User: My target is a bacterial antibiotic biosynthesis monooxygenase, and the binder is a nanobody.

Target sequence: MYAVTVTFQIHAEHLDAFLPLMHENAQTSLRDERGCHRFDVCTDPDQPGTVFLYELYDDRAAFDAHLASAHFKRFDAAVSDMIAAKHIATFAEVAS

Starting nanobody: QVQLQESGGGLVQPGSSLRLSCAASGFAFSIYIMHWVRQAPGKGPEWVSSISDDGSKINYATSVKGRFSISRDNPSKTLYLQMNSLRPEDSAVYYCAADPGYGFNRDVDDYDYRGQGTQVTVSS

A model of the two together, with the target as the first chain:
Amino acid sequence: MYAVTVTFQIHAEHLDAFLPLMHENAQTSLRDERGCHRFDVCTDPDQPGTVFLYELYDDRAAFDAHLASAHFKRFDAAVSDMIAAKHIATFAEVAS
Amino acid sequence: QVQLQESGGGLVQPGSSLRLSCAASGFAFSIYIMHWVRQAPGKGPEWVSSISDDGSKINYATSVKGRFSISRDNPSKTLYLQMNSLRPEDSAVYYCAADPGYGFNRDVDDYDYRGQGTQVTVSS
Repeated sequence: MYAVTVTFQIHAEHLDAFLPLMHENAQTSLRDERGCHRFDVCTDPDQPGTVFLYELYDDRAAFDAHLASAHFKRFDAAVSDMIAAKHIATFAEVAS
Repeated sequence: QVQLQESGGGLVQPGSSLRLSCAASGFAFSIYIMHWVRQAPGKGPEWVSSISDDGSKINYATSVKGRFSISRDNPSKTLYLQMNSLRPEDSAVYYCAADPGYGFNRDVDDYDYRGQGTQVTVSS
């Protein structure tokens, strides 16, 4: 398994528009990508504007296929101006 | 394993040109946004330029616009920075960085994929 974590800071005025788009991207990824096994969208009421993703893929090639997908490209284009900051980390080994 | 290797730096006089290269391996280079960042001694990192996966969208920092040109060759998995009309204030270690997207990120401290850098020194 190949893990990807993303921490977003979303502009406060865009959070209500961002979350449905992110949930749609997560659901589409789980439904349509054979190599995507988990896509959690995490929020915390005490940290408004922070959105955390935990994603699991077969391997790096499966993550790269996600990035090349039409649904990801539509999502990325729709939300690019809503994001104040992001941090992405990847992990080649997952023990569970 | 993701690897980025910068090269082409050196010691040059003001007004000179240099071409930096960044050789990439271990990931699907052609679908990543690529960045150049630089860091001068005693300063924080500074974003320089970005290029989209297909090269259709290019951005520059105001300090380098009109002098620097970013390009990529996806078949050879190589990123370039052509630096013209170099000034002493361009002296820095230059890094390339790979960005899988998820919107725009110009916070240079958050790039997960970057190389060891190449030194550019411009001195009179």

What is the site like?

Reply: It spans helices and strands of the target, mixing nonpolar residues such as Leu67, Phe72 and Ile88 with charged ones such as Arg60, Asp64 and Lys86. Numbering is sequential along each chain, with no antibody scheme. All structures and binding effects here are computed predictions, not experimental measurements.

Each variant carries swaps in the nanobody and is compared with the parent, the best design up to that point.

User: What does phenylalanine 104 to aspartate do?

Reply: Phe104, in CDR3, only grazes target Ser80. The swap is predicted to destabilize the complex, and no reliable pose emerges. So faint a contact hardly explains the loss, though the ring may support the loop's shape.

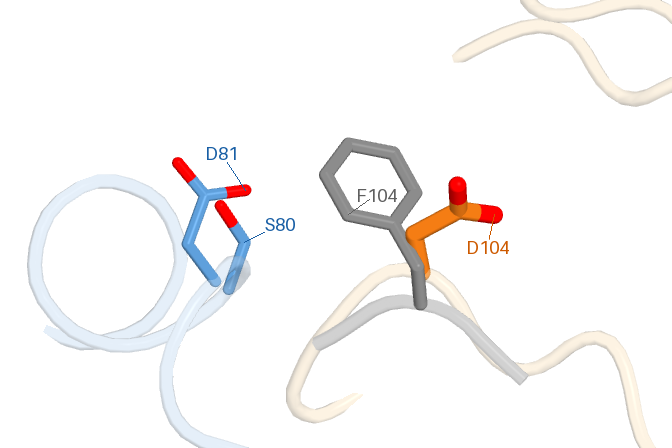
Phenylalanine 104 to aspartate, with the old side chain in gray, the new one in orange, and target Ser80 and Asp81 in blue. Only one of the repeated predictions is pictured each time, with dashes for its possible hydrogen bonds; the discussion ignores those that don't recur across predictions.

User: How about aspartate 99 to glycine with glycine 103 to serine?

Reply: In CDR3, Asp99 forms a salt bridge with target Lys86, while the Gly103 backbone hydrogen-bonds to target Asp76 and Lys86. This variant underperforms in silico and cannot be placed with confidence. Losing the charge pair or crowding the loop could each be responsible.

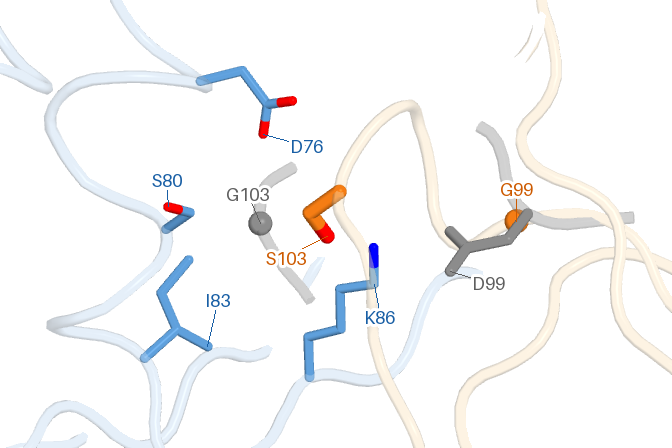
Aspartate 99 to glycine and glycine 103 to serine, overlaid on the parent's pose near target Asp76 and Lys86.

User: And proline 100 to isoleucine with aspartate 110 to glutamate?

Reply: Both sit in CDR3, Pro100 against target Phe63, Leu67 and Ile88, and Asp110 against target Lys86 and His87. Predicted affinity falls, and the binding geometry becomes uncertain. Proline's rigid ring may help shape the loop, but the swaps cannot be judged separately.

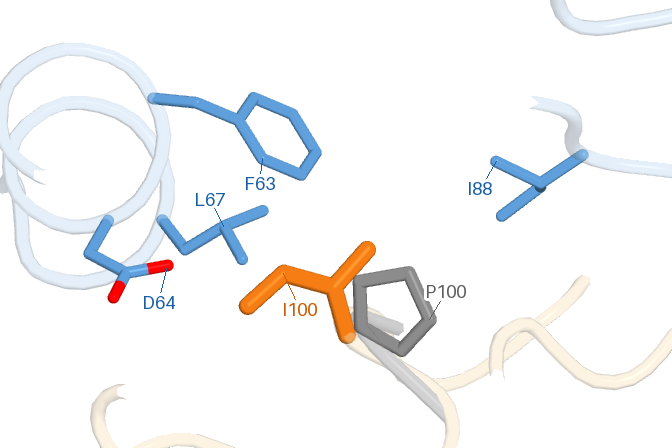
Proline 100 to isoleucine, overlaid on the parent's pose near target Phe63, Leu67 and Ile88.

User: What about glycine 103 to glutamate with aspartate 110 to asparagine?

Reply: Gly103 offers its backbone to target Asp76 and Lys86, and Asp110 touches target Lys86 and His87. The pair is predicted to destabilize the complex, leaving no dependable pose. Glutamate would bring bulk and negative charge near target Asp76, although the asparagine may also contribute.

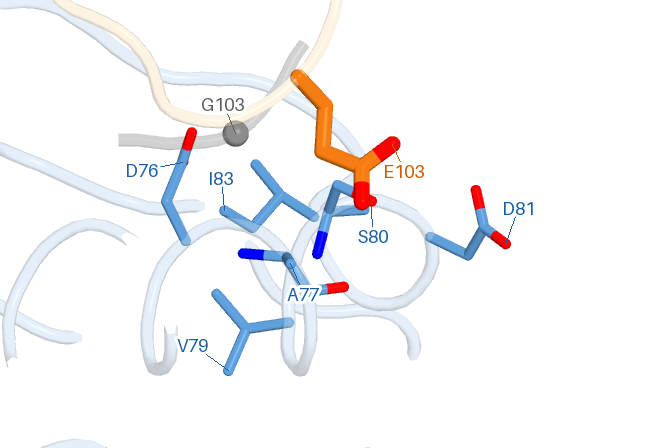
Glycine 103 to glutamate, overlaid on the parent's pose near target Asp76, Ser80 and Asp81.

User: How does phenylalanine 27 to asparagine fare?

Reply: Phe27, in CDR1, lightly brushes target Arg60 and Asp64. The variant underperforms in silico, with its placement unresolved. Those contacts explain little. Large nonpolar residues here often brace CDR1 against the nanobody's body, which asparagine may fail to do.

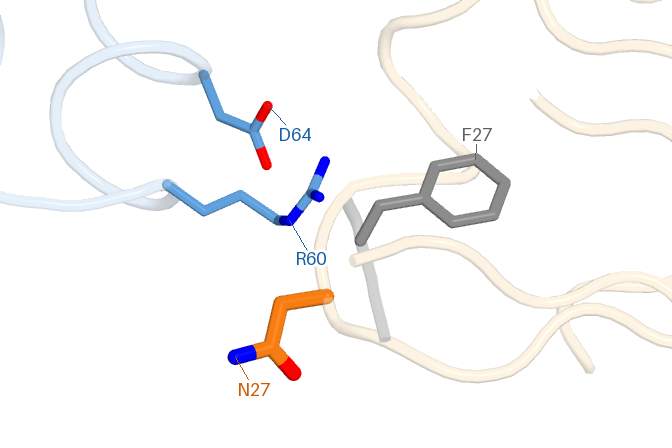
Phenylalanine 27 to asparagine, overlaid on the parent's pose near target Arg60 and Asp64.

User: What happens with tyrosine 102 to arginine?

Reply: Tyr102, in CDR3, nestles among target Val6, Phe8, Phe63, Phe72 and Ile88. Its side chain hydrogen-bonds to target Glu55, and its backbone to target Asp76. Predicted affinity falls, and no trustworthy pose results. This largely nonpolar pocket probably suits an aromatic ring better than a charged group.

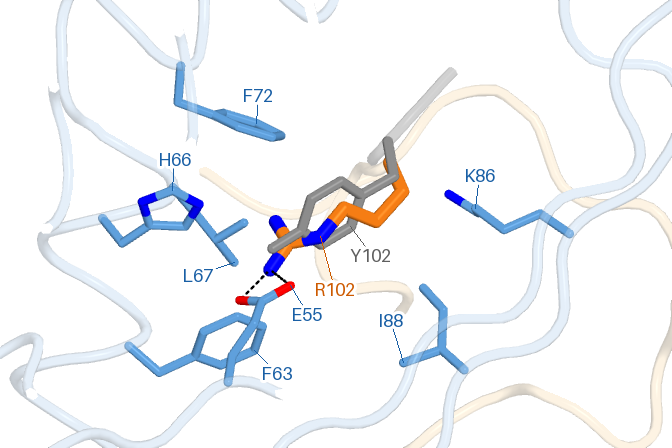
Tyrosine 102 to arginine, with target Glu55, Phe63, Phe72 and Ile88.

User: And isoleucine 31 to glutamine?

Reply: Ile31, in CDR1, rests on target Asp64 and Ala68. The swap is predicted to destabilize the complex, so the starting design remains the parent. The new contacts are uncertain, but a polar amide may be a poor match for the helix surface around target Ala68.

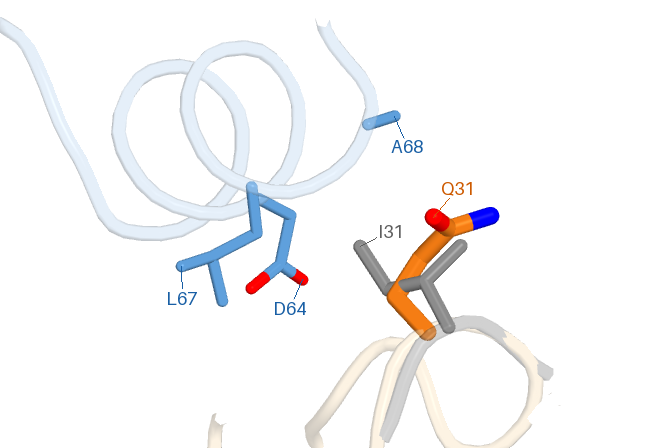
Isoleucine 31 to glutamine, overlaid on the parent's pose near target Asp64, Leu67 and Ala68.

User: What about isoleucine 31 to valine with aspartate 110 to serine?

Reply: Ile31 meets target Asp64 and Ala68, while Asp110 meets target Lys86 and His87. Predicted affinity rises sharply, and this variant becomes the parent. Val31 lies against target Leu67 and Ala68, and Ser110 keeps the contact with target His87. Valine may fit the helix's nonpolar patch more neatly, and serine removes a charge that has no salt bridge to the target. Either swap, or both, could account for the gain.

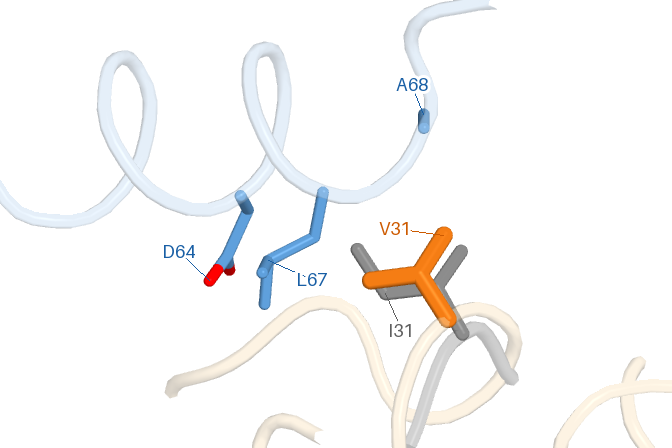
Isoleucine 31 to valine, with target Asp64, Leu67 and Ala68.

User: How does phenylalanine 27 to isoleucine with tyrosine 102 to arginine do?

Reply: In this parent, Phe27 leans on target Arg60. Tyr102 contacts target Phe8, Phe72, Phe75 and Ile88, with its backbone bonded to target Asp76. The variant underperforms heavily in silico and has no convincing pose. Arginine alone is unfavorable in the starting design, making it a likely contributor, though isoleucine's share is unknown.

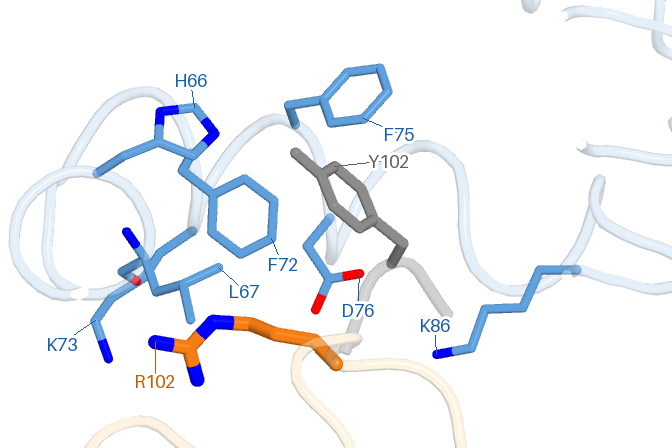
Tyrosine 102 to arginine, overlaid on the parent's pose near target Phe72, Phe75 and Asp76.

User: What does glycine 103 to aspartate do?

Reply: The Gly103 backbone hydrogen-bonds to target Asp76 and Lys86. With aspartate, predicted affinity falls. Asp103 touches target Ser80 and lacks those bonds. Having no side chain probably lets glycine approach closely, and an acid may also be repelled by target Asp76.

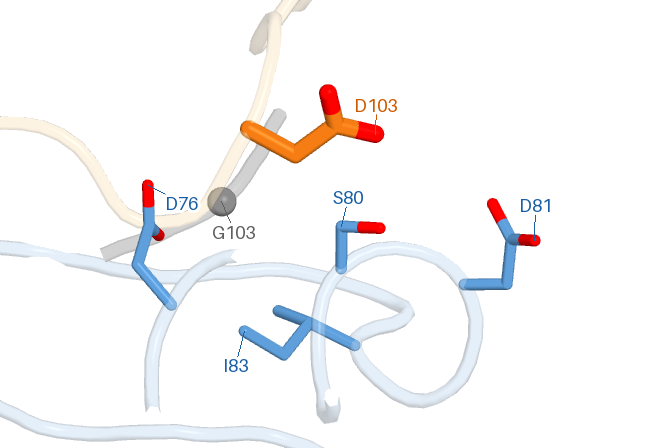
Glycine 103 to aspartate, with target Asp76, Ser80, Asp81 and Ile83.

User: And phenylalanine 27 to glutamine?

Reply: Phe27 lies against target Arg60. This swap is predicted to destabilize the complex severely, and the nanobody cannot be reliably positioned. Together with the asparagine result, it suggests that a polar amide cannot replace the ring, perhaps because CDR1 loses internal support.

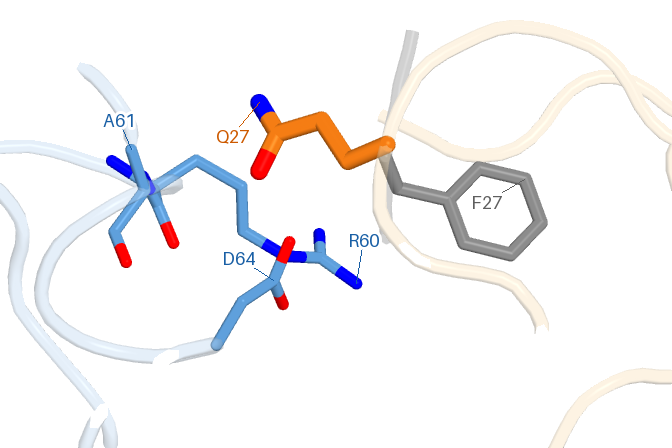
Phenylalanine 27 to glutamine, with target Arg60, Ala61 and Asp64.

User: How about asparagine 105 to serine?

Reply: Asn105, in CDR3, touches target Lys86. Predicted affinity is essentially unchanged, and the parent is kept. Ser105 makes the same contact, so either small polar residue seems adequate. A salt bridge also appears between binder Asp112 and target Arg60, without evident net benefit.

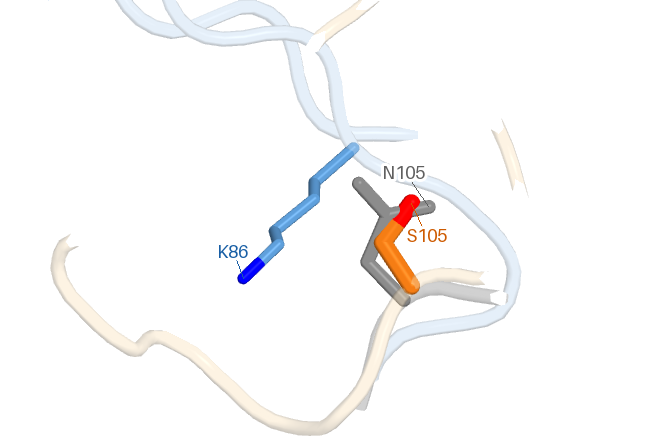
Asparagine 105 to serine, with target Lys86.

User: What happens with aspartate 112 to leucine?

Reply: Asp112, in CDR3, has no consistent target contact in the parent. The variant outperforms it in silico and becomes the new parent. Leu112 settles against target Ile88 and Thr90, probably covering strand surface that suits a nonpolar side chain better than an acid.

Elsewhere, binder Tyr102 and Ser110 gain contact with target Lys86, and binder Arg114 no longer sits near the like-charged target Arg60, which may help. Hydrogen bonds are lost between binder Tyr32 and target Arg60, and between the binder's Gly103 backbone and target Lys86.

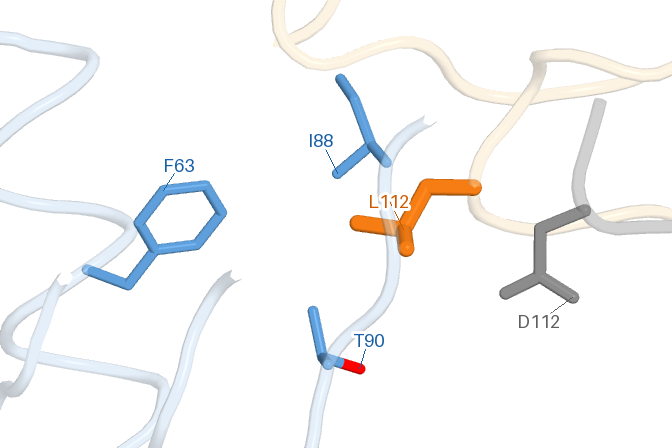
Aspartate 112 to leucine, with the old binder overlaid on the new pose near target Phe63, Ile88 and Thr90.

User: And asparagine 105 to histidine?

Reply: Asn105 still touches target Lys86. The swap is predicted to stabilize the complex and is carried into the parent. His105 keeps that contact and also reaches target Ile83. Its compact ring may span a gap that asparagine and serine leave open.

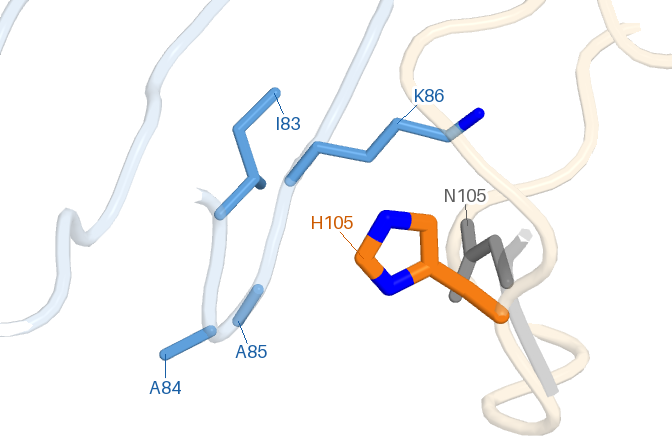
Asparagine 105 to histidine, with target Ile83, Ala84, Ala85 and Lys86.

User: What does proline 100 to tyrosine do?

Reply: Pro100 sits against target Leu67 and Ile88. Predicted affinity falls steeply. Tyr100 keeps those partners and adds target Phe63, Phe72 and a backbone hydrogen bond to target Lys86. However, binder Ser110 loses target Lys86, and binder Leu112 loses target Ile88. Trading proline's rigidity for a bulky ring may distort the rest of CDR3, so extra local contacts need not mean a better interface.

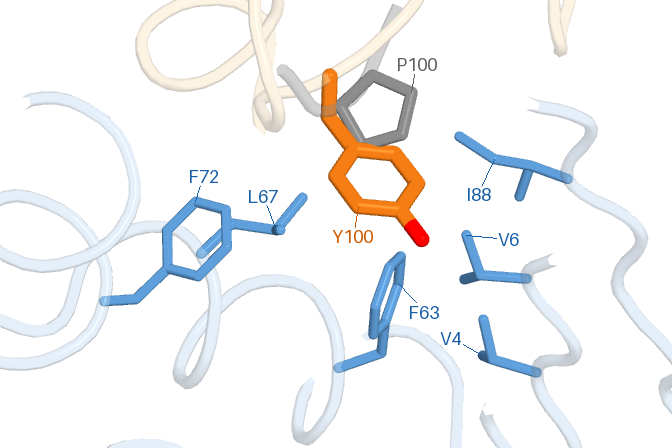
Proline 100 to tyrosine, with target Phe63, Leu67, Phe72 and Ile88.

User: How about phenylalanine 27 to tyrosine with aspartate 99 to arginine?

Reply: Phe27 now only skims target Arg60 and Asp64, while Asp99 forms its salt bridge with target Lys86. The combination underperforms in silico. Tyr27 stays just as peripheral, Arg99 touches target Lys86 without a salt bridge, and binder Leu112 loses target Ile88. Placing a positive charge beside lysine is a plausible cause, but this variant does not isolate it.

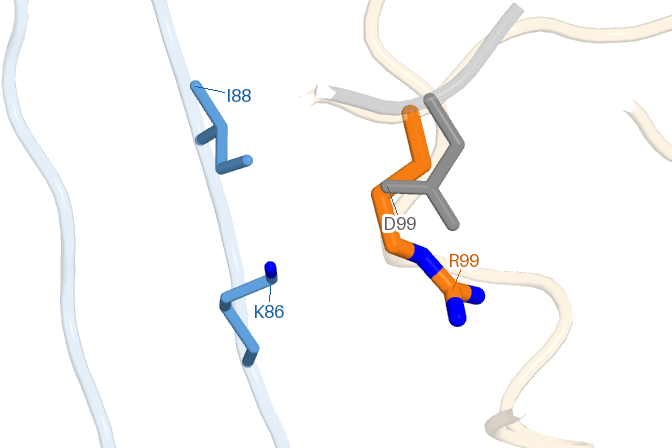
Aspartate 99 to arginine, with target Lys86 and Ile88.

User: And tyrosine 102 to phenylalanine with serine 110 to arginine?

Reply: Tyr102 lies among target Phe8, Phe72, Phe75, Ile83 and Lys86, its backbone bonded to target Asp76. Ser110 touches the same lysine. Together the swaps are predicted to destabilize the complex.

Phe102 keeps tyrosine's contacts and adds target Val79 and Ile88, while Arg110 shifts to target His87. Binder Pro100 gains a backbone hydrogen bond to target Lys86, and binder His105 loses target Ile83. The cost could come from the missing hydroxyl or from arginine's bulk and charge, and the contacts do not settle which.

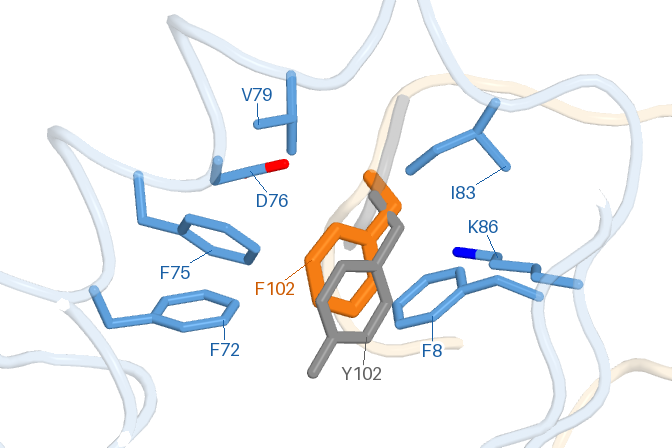
Tyrosine 102 to phenylalanine, with target Phe8, Phe72, Phe75, Val79 and Ile83.

User: What about tyrosine 32 to arginine with aspartate 53 to glycine?

Reply: Tyr32, in CDR1, hydrogen-bonds to target Asp64 and rests on it and target Leu67. Asp53, in CDR2, forms a salt bridge with target Lys73. This variant underperforms by a wide margin in silico, with no credible pose. Both swaps remove side chains well matched to the target's helices, so either may contribute.

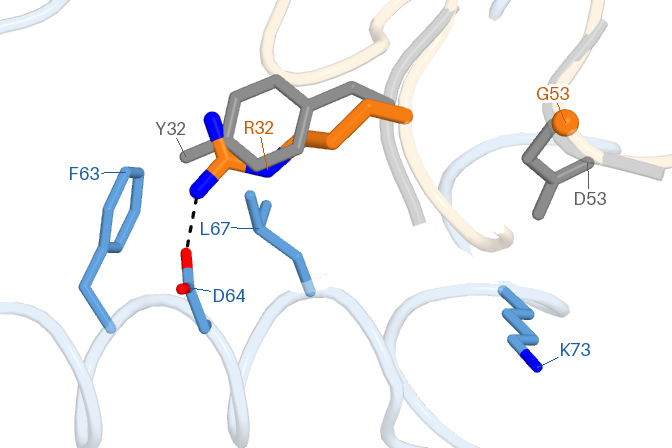
Tyrosine 32 to arginine and aspartate 53 to glycine, with target Asp64, Leu67 and Lys73.

User: How does histidine 105 to tyrosine fare?

Reply: His105 contacts target Ile83 and Lys86. Predicted affinity falls, so histidine stays. Tyr105 makes no lasting contact with the target, suggesting that its larger ring does not fit where histidine does.

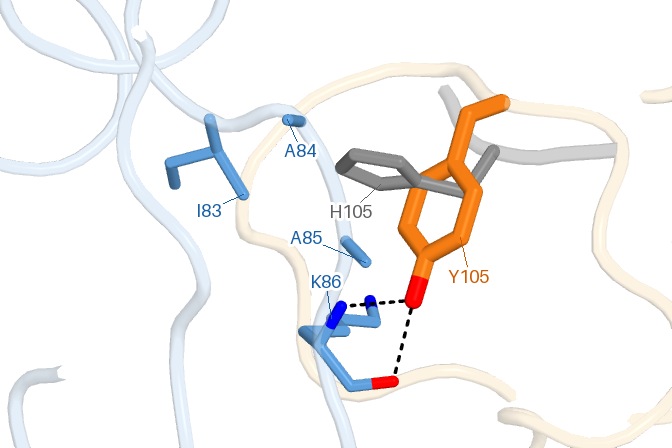
Histidine 105 to tyrosine, with target Ile83, Ala84, Ala85 and Lys86.

User: Which design ranks best overall?

Reply: It combines isoleucine 31 to valine, aspartate 110 to serine, aspartate 112 to leucine and asparagine 105 to histidine. It far outperforms the starting nanobody in silico, and its interface is predicted with confidence.

Its sequence: QVQLQESGGGLVQPGSSLRLSCAASGFAFSVYIMHWVRQAPGKGPEWVSSISDDGSKINYATSVKGRFSISRDNPSKTLYLQMNSLRPEDSAVYYCAADPGYGFHRDVDSYLYRGQGTQVTVSS

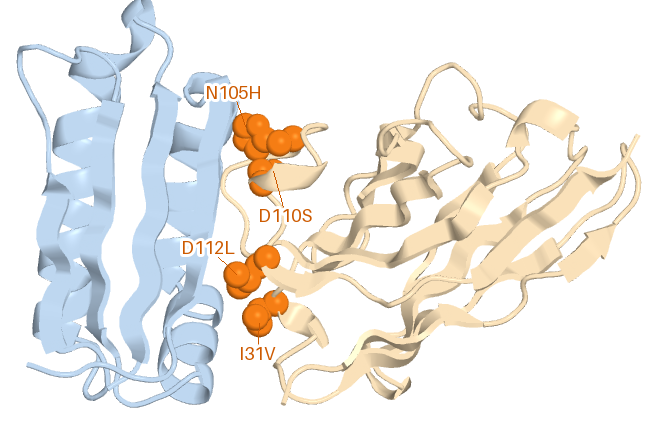
The whole final complex, with the target in pale blue, the binder in pale orange, and side chains that differ from the start as orange spheres.

User: What does this target want from a binder?

Reply: The predictions favor a CDR3 that covers the target's nonpolar surface. Binder Tyr102 places an aromatic ring among target Phe8, Phe72 and Phe75, compact Pro100 meets target Leu67 and Ile88, and nonpolar Leu112 covers target Ile88 and Thr90. They also favor glycine at binder position 103 and a modest ring, histidine, at 105.

Around this core, the preferred design pairs binder Asp99 with target Lys86 and binder Asp53 with target Lys73, while binder Tyr32 and Tyr113 hydrogen-bond to target Asp64 and Arg60, respectively. None of these binder positions is varied alone. Small, nonpolar Val31 and small, neutral Ser110 are favored as a pair.

On the binder, the predictions argue against arginine at 102, aspartate at 103 or 104, polar amides at 27 or 31, and tyrosine at 100 or 105. They favor keeping its Phe27 and Phe104, even though those rings make little contact with the target.